Scientist: The target is an RNA-binding protein from Bacteroidota, or possibly one domain of it: MTKRENDSFSIEDLMQNFIKENNLSKGMQKIKVEETWTKMMGPGVANHTTSVKLQNKTLIVQLKSSVLREELSYGKEKIIKLMNEELGSSVISKLMLV

The starting design is an antibody Fv, numbered sequentially along each chain: VH: QVQLQESGPGLVKPSETLSLTCTVSGFSMDEDFIHWVRQAPGKGLEWLGVINGEGNAEYNTPFTSRLTISVDTSKNQFSLKLSSVTAADTAVYYCAREDDEALEHWGQGTLVTVSS VL: EIVLTQSPDFQSVTPKEKVTITCRASQSVDDLLHWYQQKPDQSPKLLIKHVSPLASGIPSRFSGSGSGTDFTLTINSLEAEDAATYYCQQSFGMMETFGQGTKLEIK

Modelled complex:
């Protein structure tokens, strides 16, 4: 019976599932993604970041430096991979640098 | 209902700029992604790029120097410009609306022929 | 770039038979793999999104399966109206790509 493994399930697990079912996870996901961008890219990139937005699975990052946009464009796939690893799931499939 | 309609000149001379519009209705442009896809006669589908209602665009790598995709929300229009065209750019051009990562709604397409 | 390779390129099929079309990706695309049908002189039409869910209005004889790099479109009892070219498409990578297409004809 599958219920045996759930004998010790936590309230936190129930809350996470409920959040996902009610679209609350989209708002929390946006916050987590924005925090992950800042953490992973560091203060140099973060200081030039004016907006981070997740639209569906597309991460849209507004940068005020065209040189930085060009430099980061060579590593978009690696950035997506590293962010998804930190996020714990495949949250992001595309990165737009604007 | 969701509708997309491509329009453009049909015939373009080599070295000139191909200009197309995609007129849309039945959905909000604010957060939707519109894709451009083309198909040379007898060939497969080729993805050109994508844009959202705020004008954020990405282009397929071979086209980054020649292709511009834009939006005019006041006219419900997305536009495509492809410069320095050759016969290899002869194709049916489609615009398509993304829904949940997939291209759910397609225009009927417009044939553009590049010929002297 | 993520290359999608379909097989076969072409198949002539008897009505009511089962048809299988494969799509192989050069790297994992997770479940961001979609299937389209295109009849002559028509726009592509979405059949299946995210590997297996059918798009609205698509008959249940169509099904999709697979994960990661290997995907399959199945038509379980071919109808005459299914004569078309079929494309897989991935939306995982930065540059979206289509397979080269599989043309089905009815014998």
């Amino acid at each position: 019976m599958t219920k045996r493994e759930n004998d010790s399930f936590s309230i936190e697990d129930l809350m996470q599932n409920f959040i996902k079912e009610n679209n609350l996870s989209k708002g929390m996901q946006k916050i987590k993604v924005e925090e992950t961008w800042t953490k992973m890219m560091g203060p140099g990139v973060a200081n030039h970041t004016t907006s981070v937005k997740l639209q569906n699975k597309t991460l849209i990052v507004q940068l005020k430096s065209s040189v930085l946009r060009e430099e980061l464009s060579y590593g978009k796939e690696k950035i997506i991979k590293l962010m998804n690893e930190e996020l714990g799931s495949s949250v992001i499939s595309k990165l737009m640098l604007v | 209902q969701v509708q997309l309609q491509e329009s453009g000149p049909g015939l373009v001379k080599p070295s000139e700029t191909l200009s197309l519009t995609c007129t849309v209705s039945g959905f909000s442009m604010d957060e939707d992604f519109i894709h451009w896809v083309r198909q040379a006669p007898g060939k497969g589908l080729e993805w050109l790029g994508v844009i959202n209602g705020e004008g954020n665009a990405e282009y397929n790598t071979p086209f980054t120097s020649r292709l511009t995709i834009s939006v005019d929300t006041s006219k419900n229009q997305f536009s495509l410009k492809l410069s320095s065209v050759t016969a290899a750019d002869t194709a049916v051009y489609y615009c398509a609306r993304e829904d949940d990562e997939a291209l759910e709604h397609w225009g009927q397409g417009t044939l553009v022929t590049v010929s002297s | 770039e993520i290359v999608l390779t379909q097989s076969p390129d072409f198949q002539s099929v008897t009505p009511k038979e089962k048809v299988t079309i494969t799509c192989r990706a050069s790297q994992s695309v997770d479940d961001l793999l979609h299937w389209y049908q295109q009849k002559p002189d028509q726009s592509p039409k979405l059949l299946i999104k995210h590997v297996s869910p059918l798009a609205s209005g698509i008959p249940s004889r169509f099904s999709g399966s697979g994960s990661g790099t290997d995907f399959t479109l199945t038509i379980n009892s071919l109808e005459a109206e299914d004569a078309a070219t079929y494309y897989c498409q991935q939306s995982f990578g930065m540059m979206e790509t289509f397979g080269q297409g599989t043309k089905l004809e009815i014998k």

How does it sit?

Colleague: All structures and binding effects here are computed, not measured. Heavy-chain F33 lies against target strand residues Q55, T58 and M96, while heavy-chain N52 and the heavy-chain E31 backbone hydrogen-bond to that same Q55. Heavy-chain E54, E58 and E101 form salt bridges with target K53, K76 and K94, respectively. Light-chain S91, M94 and E96 also meet target K94.

Scientist: Does heavy-chain F33L with E101V cost us any binding?

Colleague: Yes, predicted binding drops. Leucine removes the aromatic ring, and valine cannot form a salt bridge with target K94. The design has no reliable pose, so the blame cannot be divided.

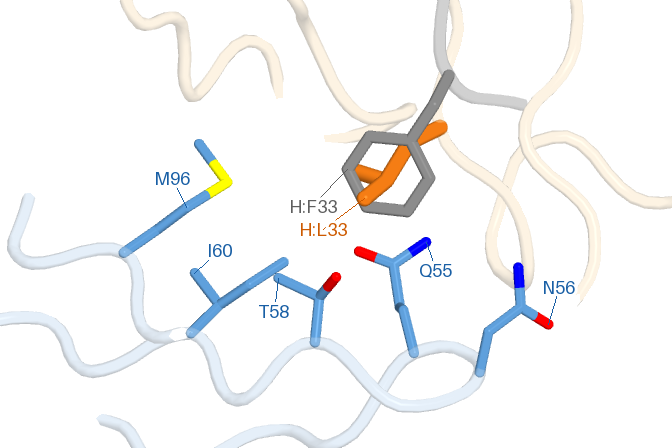
Heavy-chain F33L, with the old side chain gray, the new one orange, and target residues including Q55, T58 and M96 blue. Each close-up shows one of several predicted models, with close polar atoms joined by dashes; a bond that most other predictions lack is treated as absent in the text.

Scientist: Would swapping the baseline for heavy-chain F33S improve our hit?

Colleague: No, it is a large predicted setback. The new contacts are uncertain, but serine is probably too small to cover the strand surface beneath the ring.

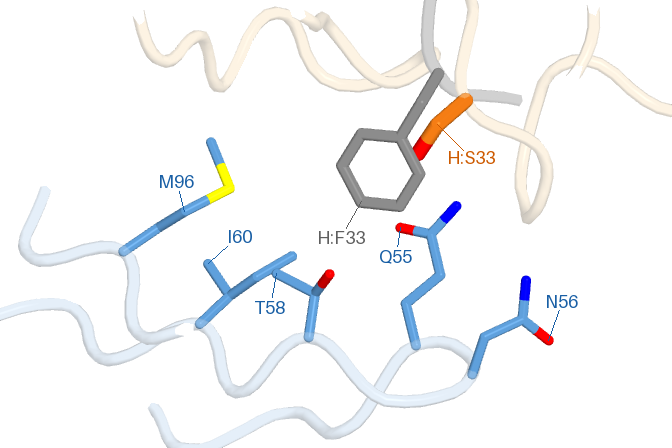
Heavy-chain F33S beside target Q55, T58 and M96.

Scientist: After heavy-chain E101N, does binding go down?

Colleague: No, it is predicted to stay about level. Asparagine still rests on target K57, although the salt bridge to target K94 goes, as does light-chain M94's contact with that lysine. The bridge appears dispensable, but with no gain the baseline keeps glutamate.

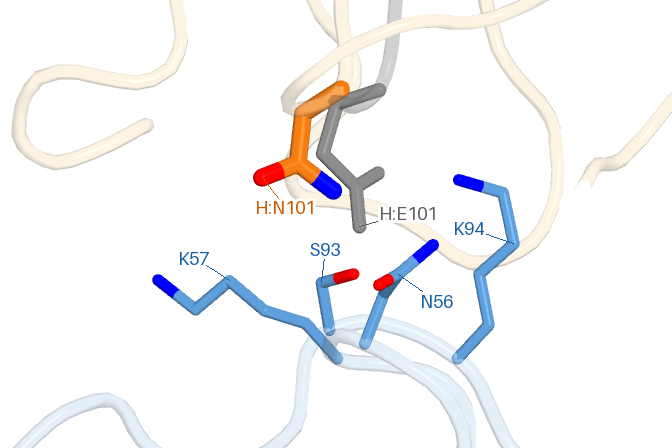
Heavy-chain E101N beside target K57 and K94.

Scientist: Is complex formation favoured or disfavoured by heavy-chain F33Q?

Colleague: Strongly disfavoured in the prediction, with no dependable pose. Glutamine is longer than serine, but its flexible, polar side chain is presumably a poor replacement for a flat ring against target T58 and M96.

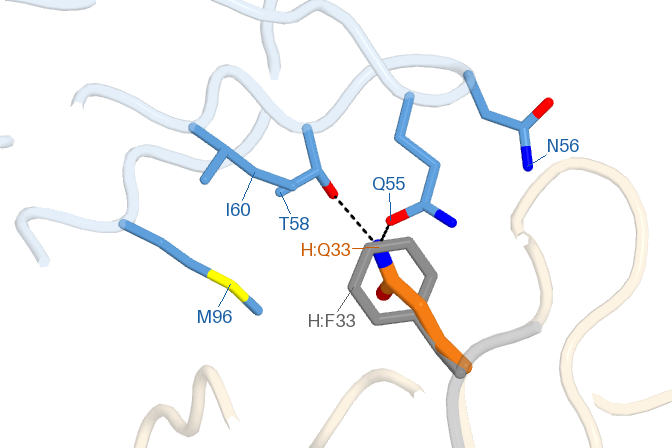
Heavy-chain F33Q beside target Q55, T58 and M96.

Scientist: Do we lose anything with heavy-chain E54W and E58R together?

Colleague: Yes, a great deal of predicted binding. The acids that pair with target K53 and K76 both disappear, and arginine may repel the latter. The pose is uncertain, and either substitution could be responsible.

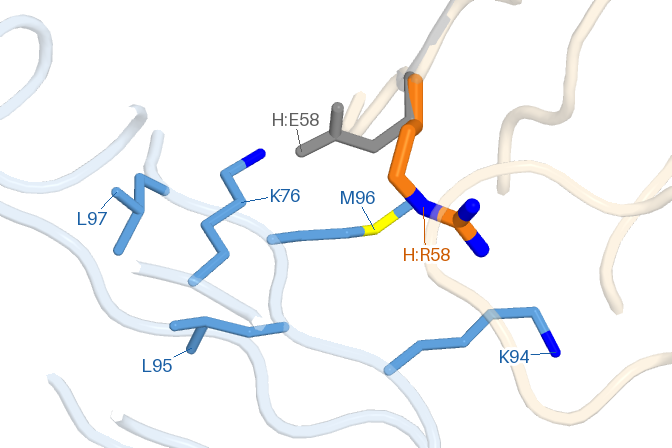
Heavy-chain E58R, laid onto the earlier design's pose, beside target K76 and M96.

Scientist: Would heavy-chain N56L improve on the baseline?

Colleague: No, the model predicts a setback. Asparagine rests against target V98, which might seem a natural partner for leucine. The design cannot be placed reliably, so the contacts leave this loss unexplained.

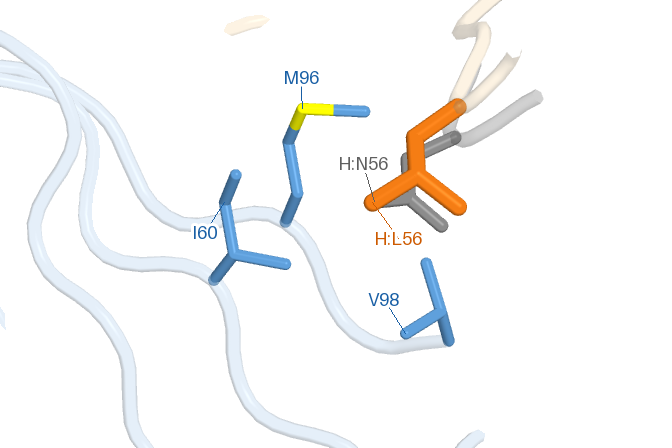
Heavy-chain N56L beside target I60, M96 and V98.

Scientist: Does binding fall after heavy-chain N52S?

Colleague: Yes, predicted binding falls sharply. Asparagine hydrogen-bonds to target Q55. Serine can make hydrogen bonds too but may be too short here, though there is no trustworthy pose to check.

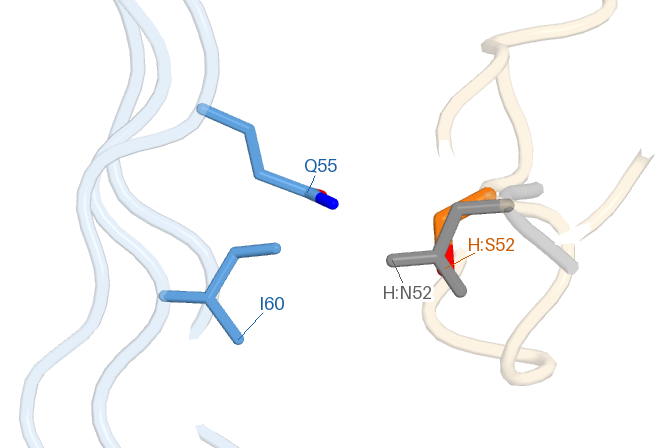
Heavy-chain N52S beside target Q55 and I60.

Scientist: Does heavy-chain F33R favour or disfavour the complex?

Colleague: It strongly disfavours the modelled complex and leaves its geometry unresolved. Arginine brings positive charge to a partly hydrophobic patch on a lysine-rich target. Taken with leucine, serine and glutamine, this suggests the ring itself matters.

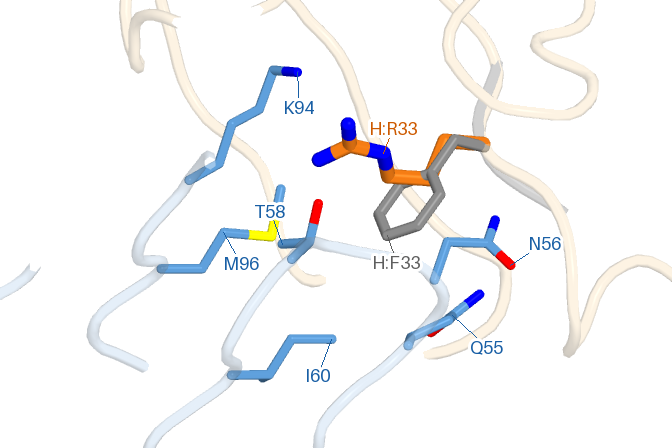
Heavy-chain F33R, laid onto the earlier design's pose, beside target Q55, T58 and M96.

Scientist: Is there a binding cost to heavy-chain G53Q with E98L?

Colleague: No, predicted binding improves, and this becomes the baseline. Glycine has no lasting contact, whereas glutamine hydrogen-bonds to target Q55. Heavy-chain position 98 only grazes target N56, before and after. Meanwhile, the heavy-chain E31 backbone bond goes, heavy-chain F33 leaves target M96, and light-chain M94 leaves target L95. The new bond may help, but neither substitution can be credited alone.

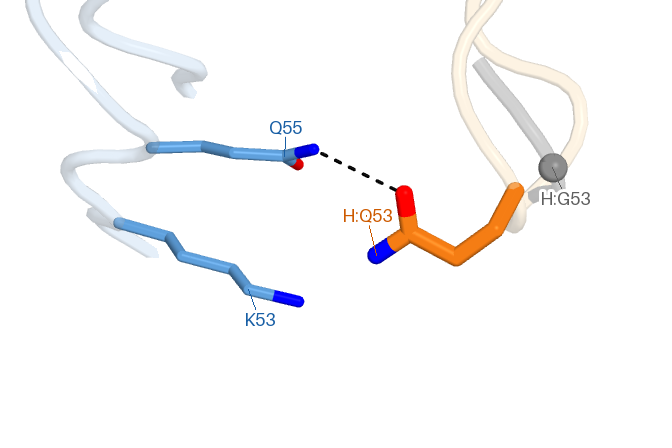
Heavy-chain G53Q beside target K53 and Q55.

Scientist: Would adding heavy-chain N56T improve that baseline?

Colleague: No, it is a predicted step back. Threonine lies against target M96 instead of target V98. Since leucine also fares worse, asparagine's flat amide may fit this spot better than either replacement.

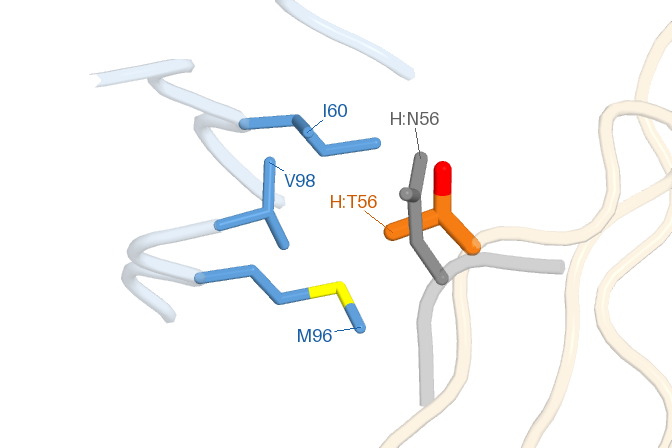
Heavy-chain N56T beside target I60, M96 and V98.

Scientist: With heavy-chain E58Y, does binding go down?

Colleague: Yes, computed binding goes far down, and no clear pose emerges. Glutamate touches target M96 and pairs with target K76. Tyrosine is bulkier and cannot form that salt bridge, which probably explains the loss.

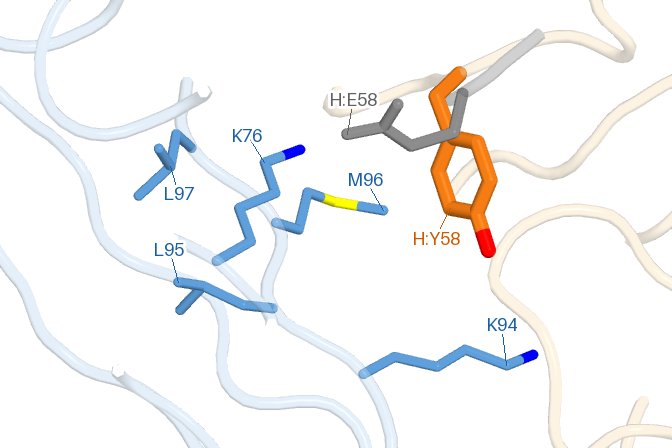
Heavy-chain E58Y beside target K76, M96 and L97.

Scientist: Is the complex favoured or disfavoured by light-chain L32H with M94Y?

Colleague: Disfavoured, the model predicts. Histidine loses leucine's faint contact with target S93. Tyrosine trades methionine's contact with target K94 for packing and a hydrogen bond with target K76, and the light-chain G93 backbone gains a bond to target K94. These contacts do not readily explain the decline or single out either substitution.

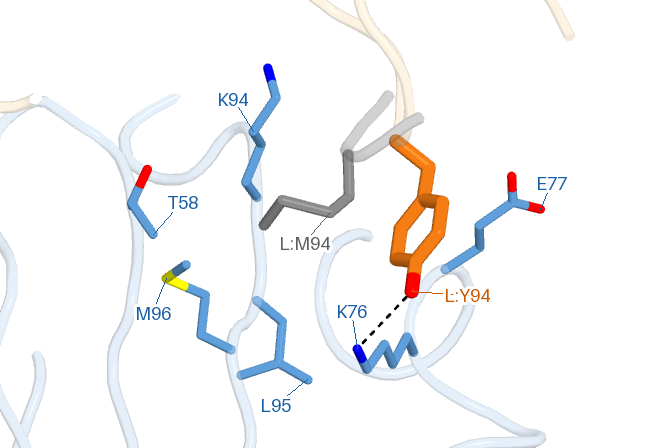
Light-chain M94Y beside target K76, K94 and L95.

Scientist: Does light-chain M94G alone cost us binding?

Colleague: No, it gains predicted binding and joins the baseline. Methionine rests on target K94, while glycine just brushes target K94 and L95, and the light-chain S91 backbone bond is lost. However, heavy-chain F33 and N56 now reach target I60, and heavy-chain E58 hydrogen-bonds to the target L97 backbone. Removing bulk may let the heavy chain settle closer.

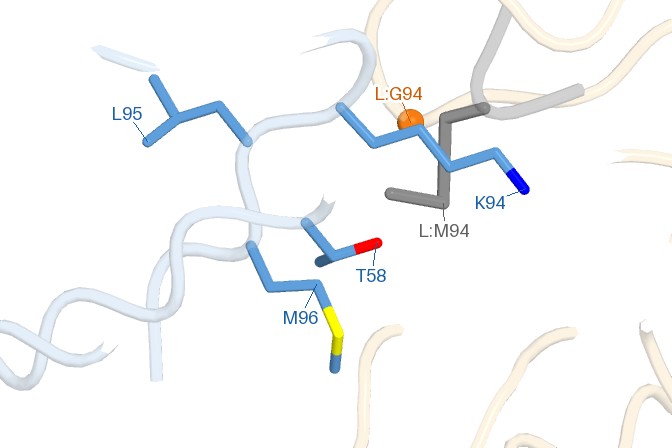
Light-chain M94G beside target K94, L95 and M96.

Scientist: Would switching to heavy-chain D32T improve our hit?

Colleague: Yes, it is a predicted improvement and is carried forward. Both side chains only skim target Q55, but neighbouring heavy-chain E31 now leans against that glutamine. The benefit may be indirect, through the loop's shape.

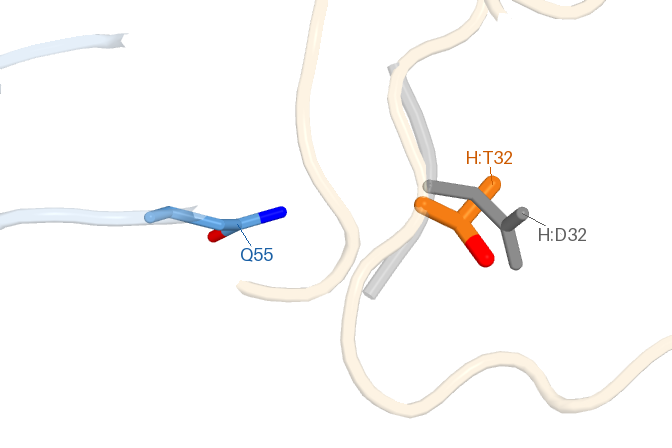
Heavy-chain D32T beside target Q55.

Scientist: After heavy-chain E31N, does binding drop?

Colleague: No, it is expected to stay about level, so the baseline stands. Asparagine exchanges packing against target Q55 for hydrogen bonds to target Q55 and N56. Those bonds may merely repay the cost of displacing water.

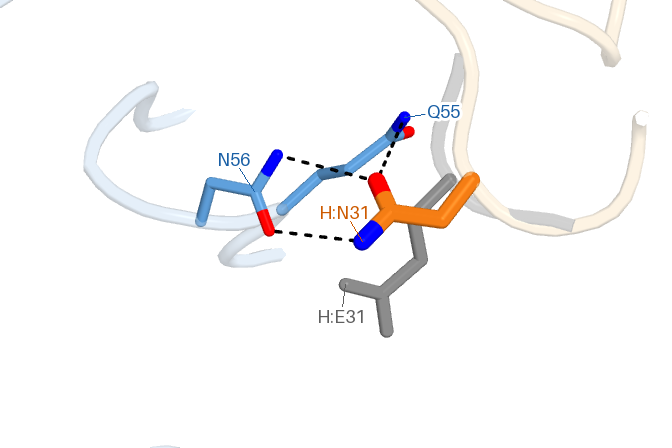
Heavy-chain E31N beside target Q55 and N56.

Scientist: Which design ranks highest overall?

Colleague: The one carrying heavy-chain D32T, G53Q and E98L with light-chain M94G. Its interface is confidently modelled, and its predicted binding is far better than the starting design's: VH: QVQLQESGPGLVKPSETLSLTCTVSGFSMDETFIHWVRQAPGKGLEWLGVINQEGNAEYNTPFTSRLTISVDTSKNQFSLKLSSVTAADTAVYYCARLDDEALEHWGQGTLVTVSS VL: EIVLTQSPDFQSVTPKEKVTITCRASQSVDDLLHWYQQKPDQSPKLLIKHVSPLASGIPSRFSGSGSGTDFTLTINSLEAEDAATYYCQQSFGGMETFGQGTKLEIK

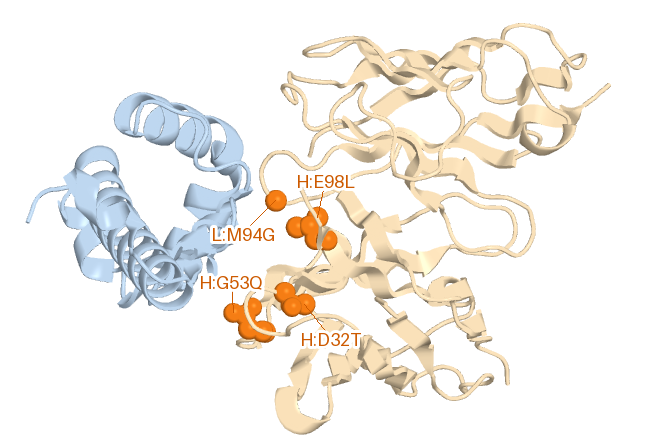
The whole final complex, with the target pale blue, the binder pale orange, and side chains that differ from the start as orange spheres.

Scientist: What does this target want from a binder?

Colleague: The predictions favour an aromatic ring at heavy-chain 33, covering target Q55, T58, I60 and M96. Around it they favour amides: heavy-chain N52 hydrogen-bonding to target Q55, and heavy-chain N56 against target I60 and V98. Heavy-chain Q53 also bonds to target Q55, though its benefit is seen only alongside heavy-chain L98. Threonine is preferred to aspartate at heavy-chain 32.

Acids meet the target's lysines. The best evidence is for heavy-chain E58 with target K76, while heavy-chain E54 and light-chain E96 pair with target K53 and K94. Glycine is favoured at light-chain 94, in a loop where light-chain F92 lies on the target helix at E77, I80 and K81, and light-chain G93 makes backbone bonds to target S93 and L95.

Heavy-chain 31 and 101 tolerate asparagine. The predictions argue against replacing the heavy-chain F33 ring, shortening heavy-chain N52, putting leucine or threonine at heavy-chain 56, or giving up the acid at heavy-chain 58.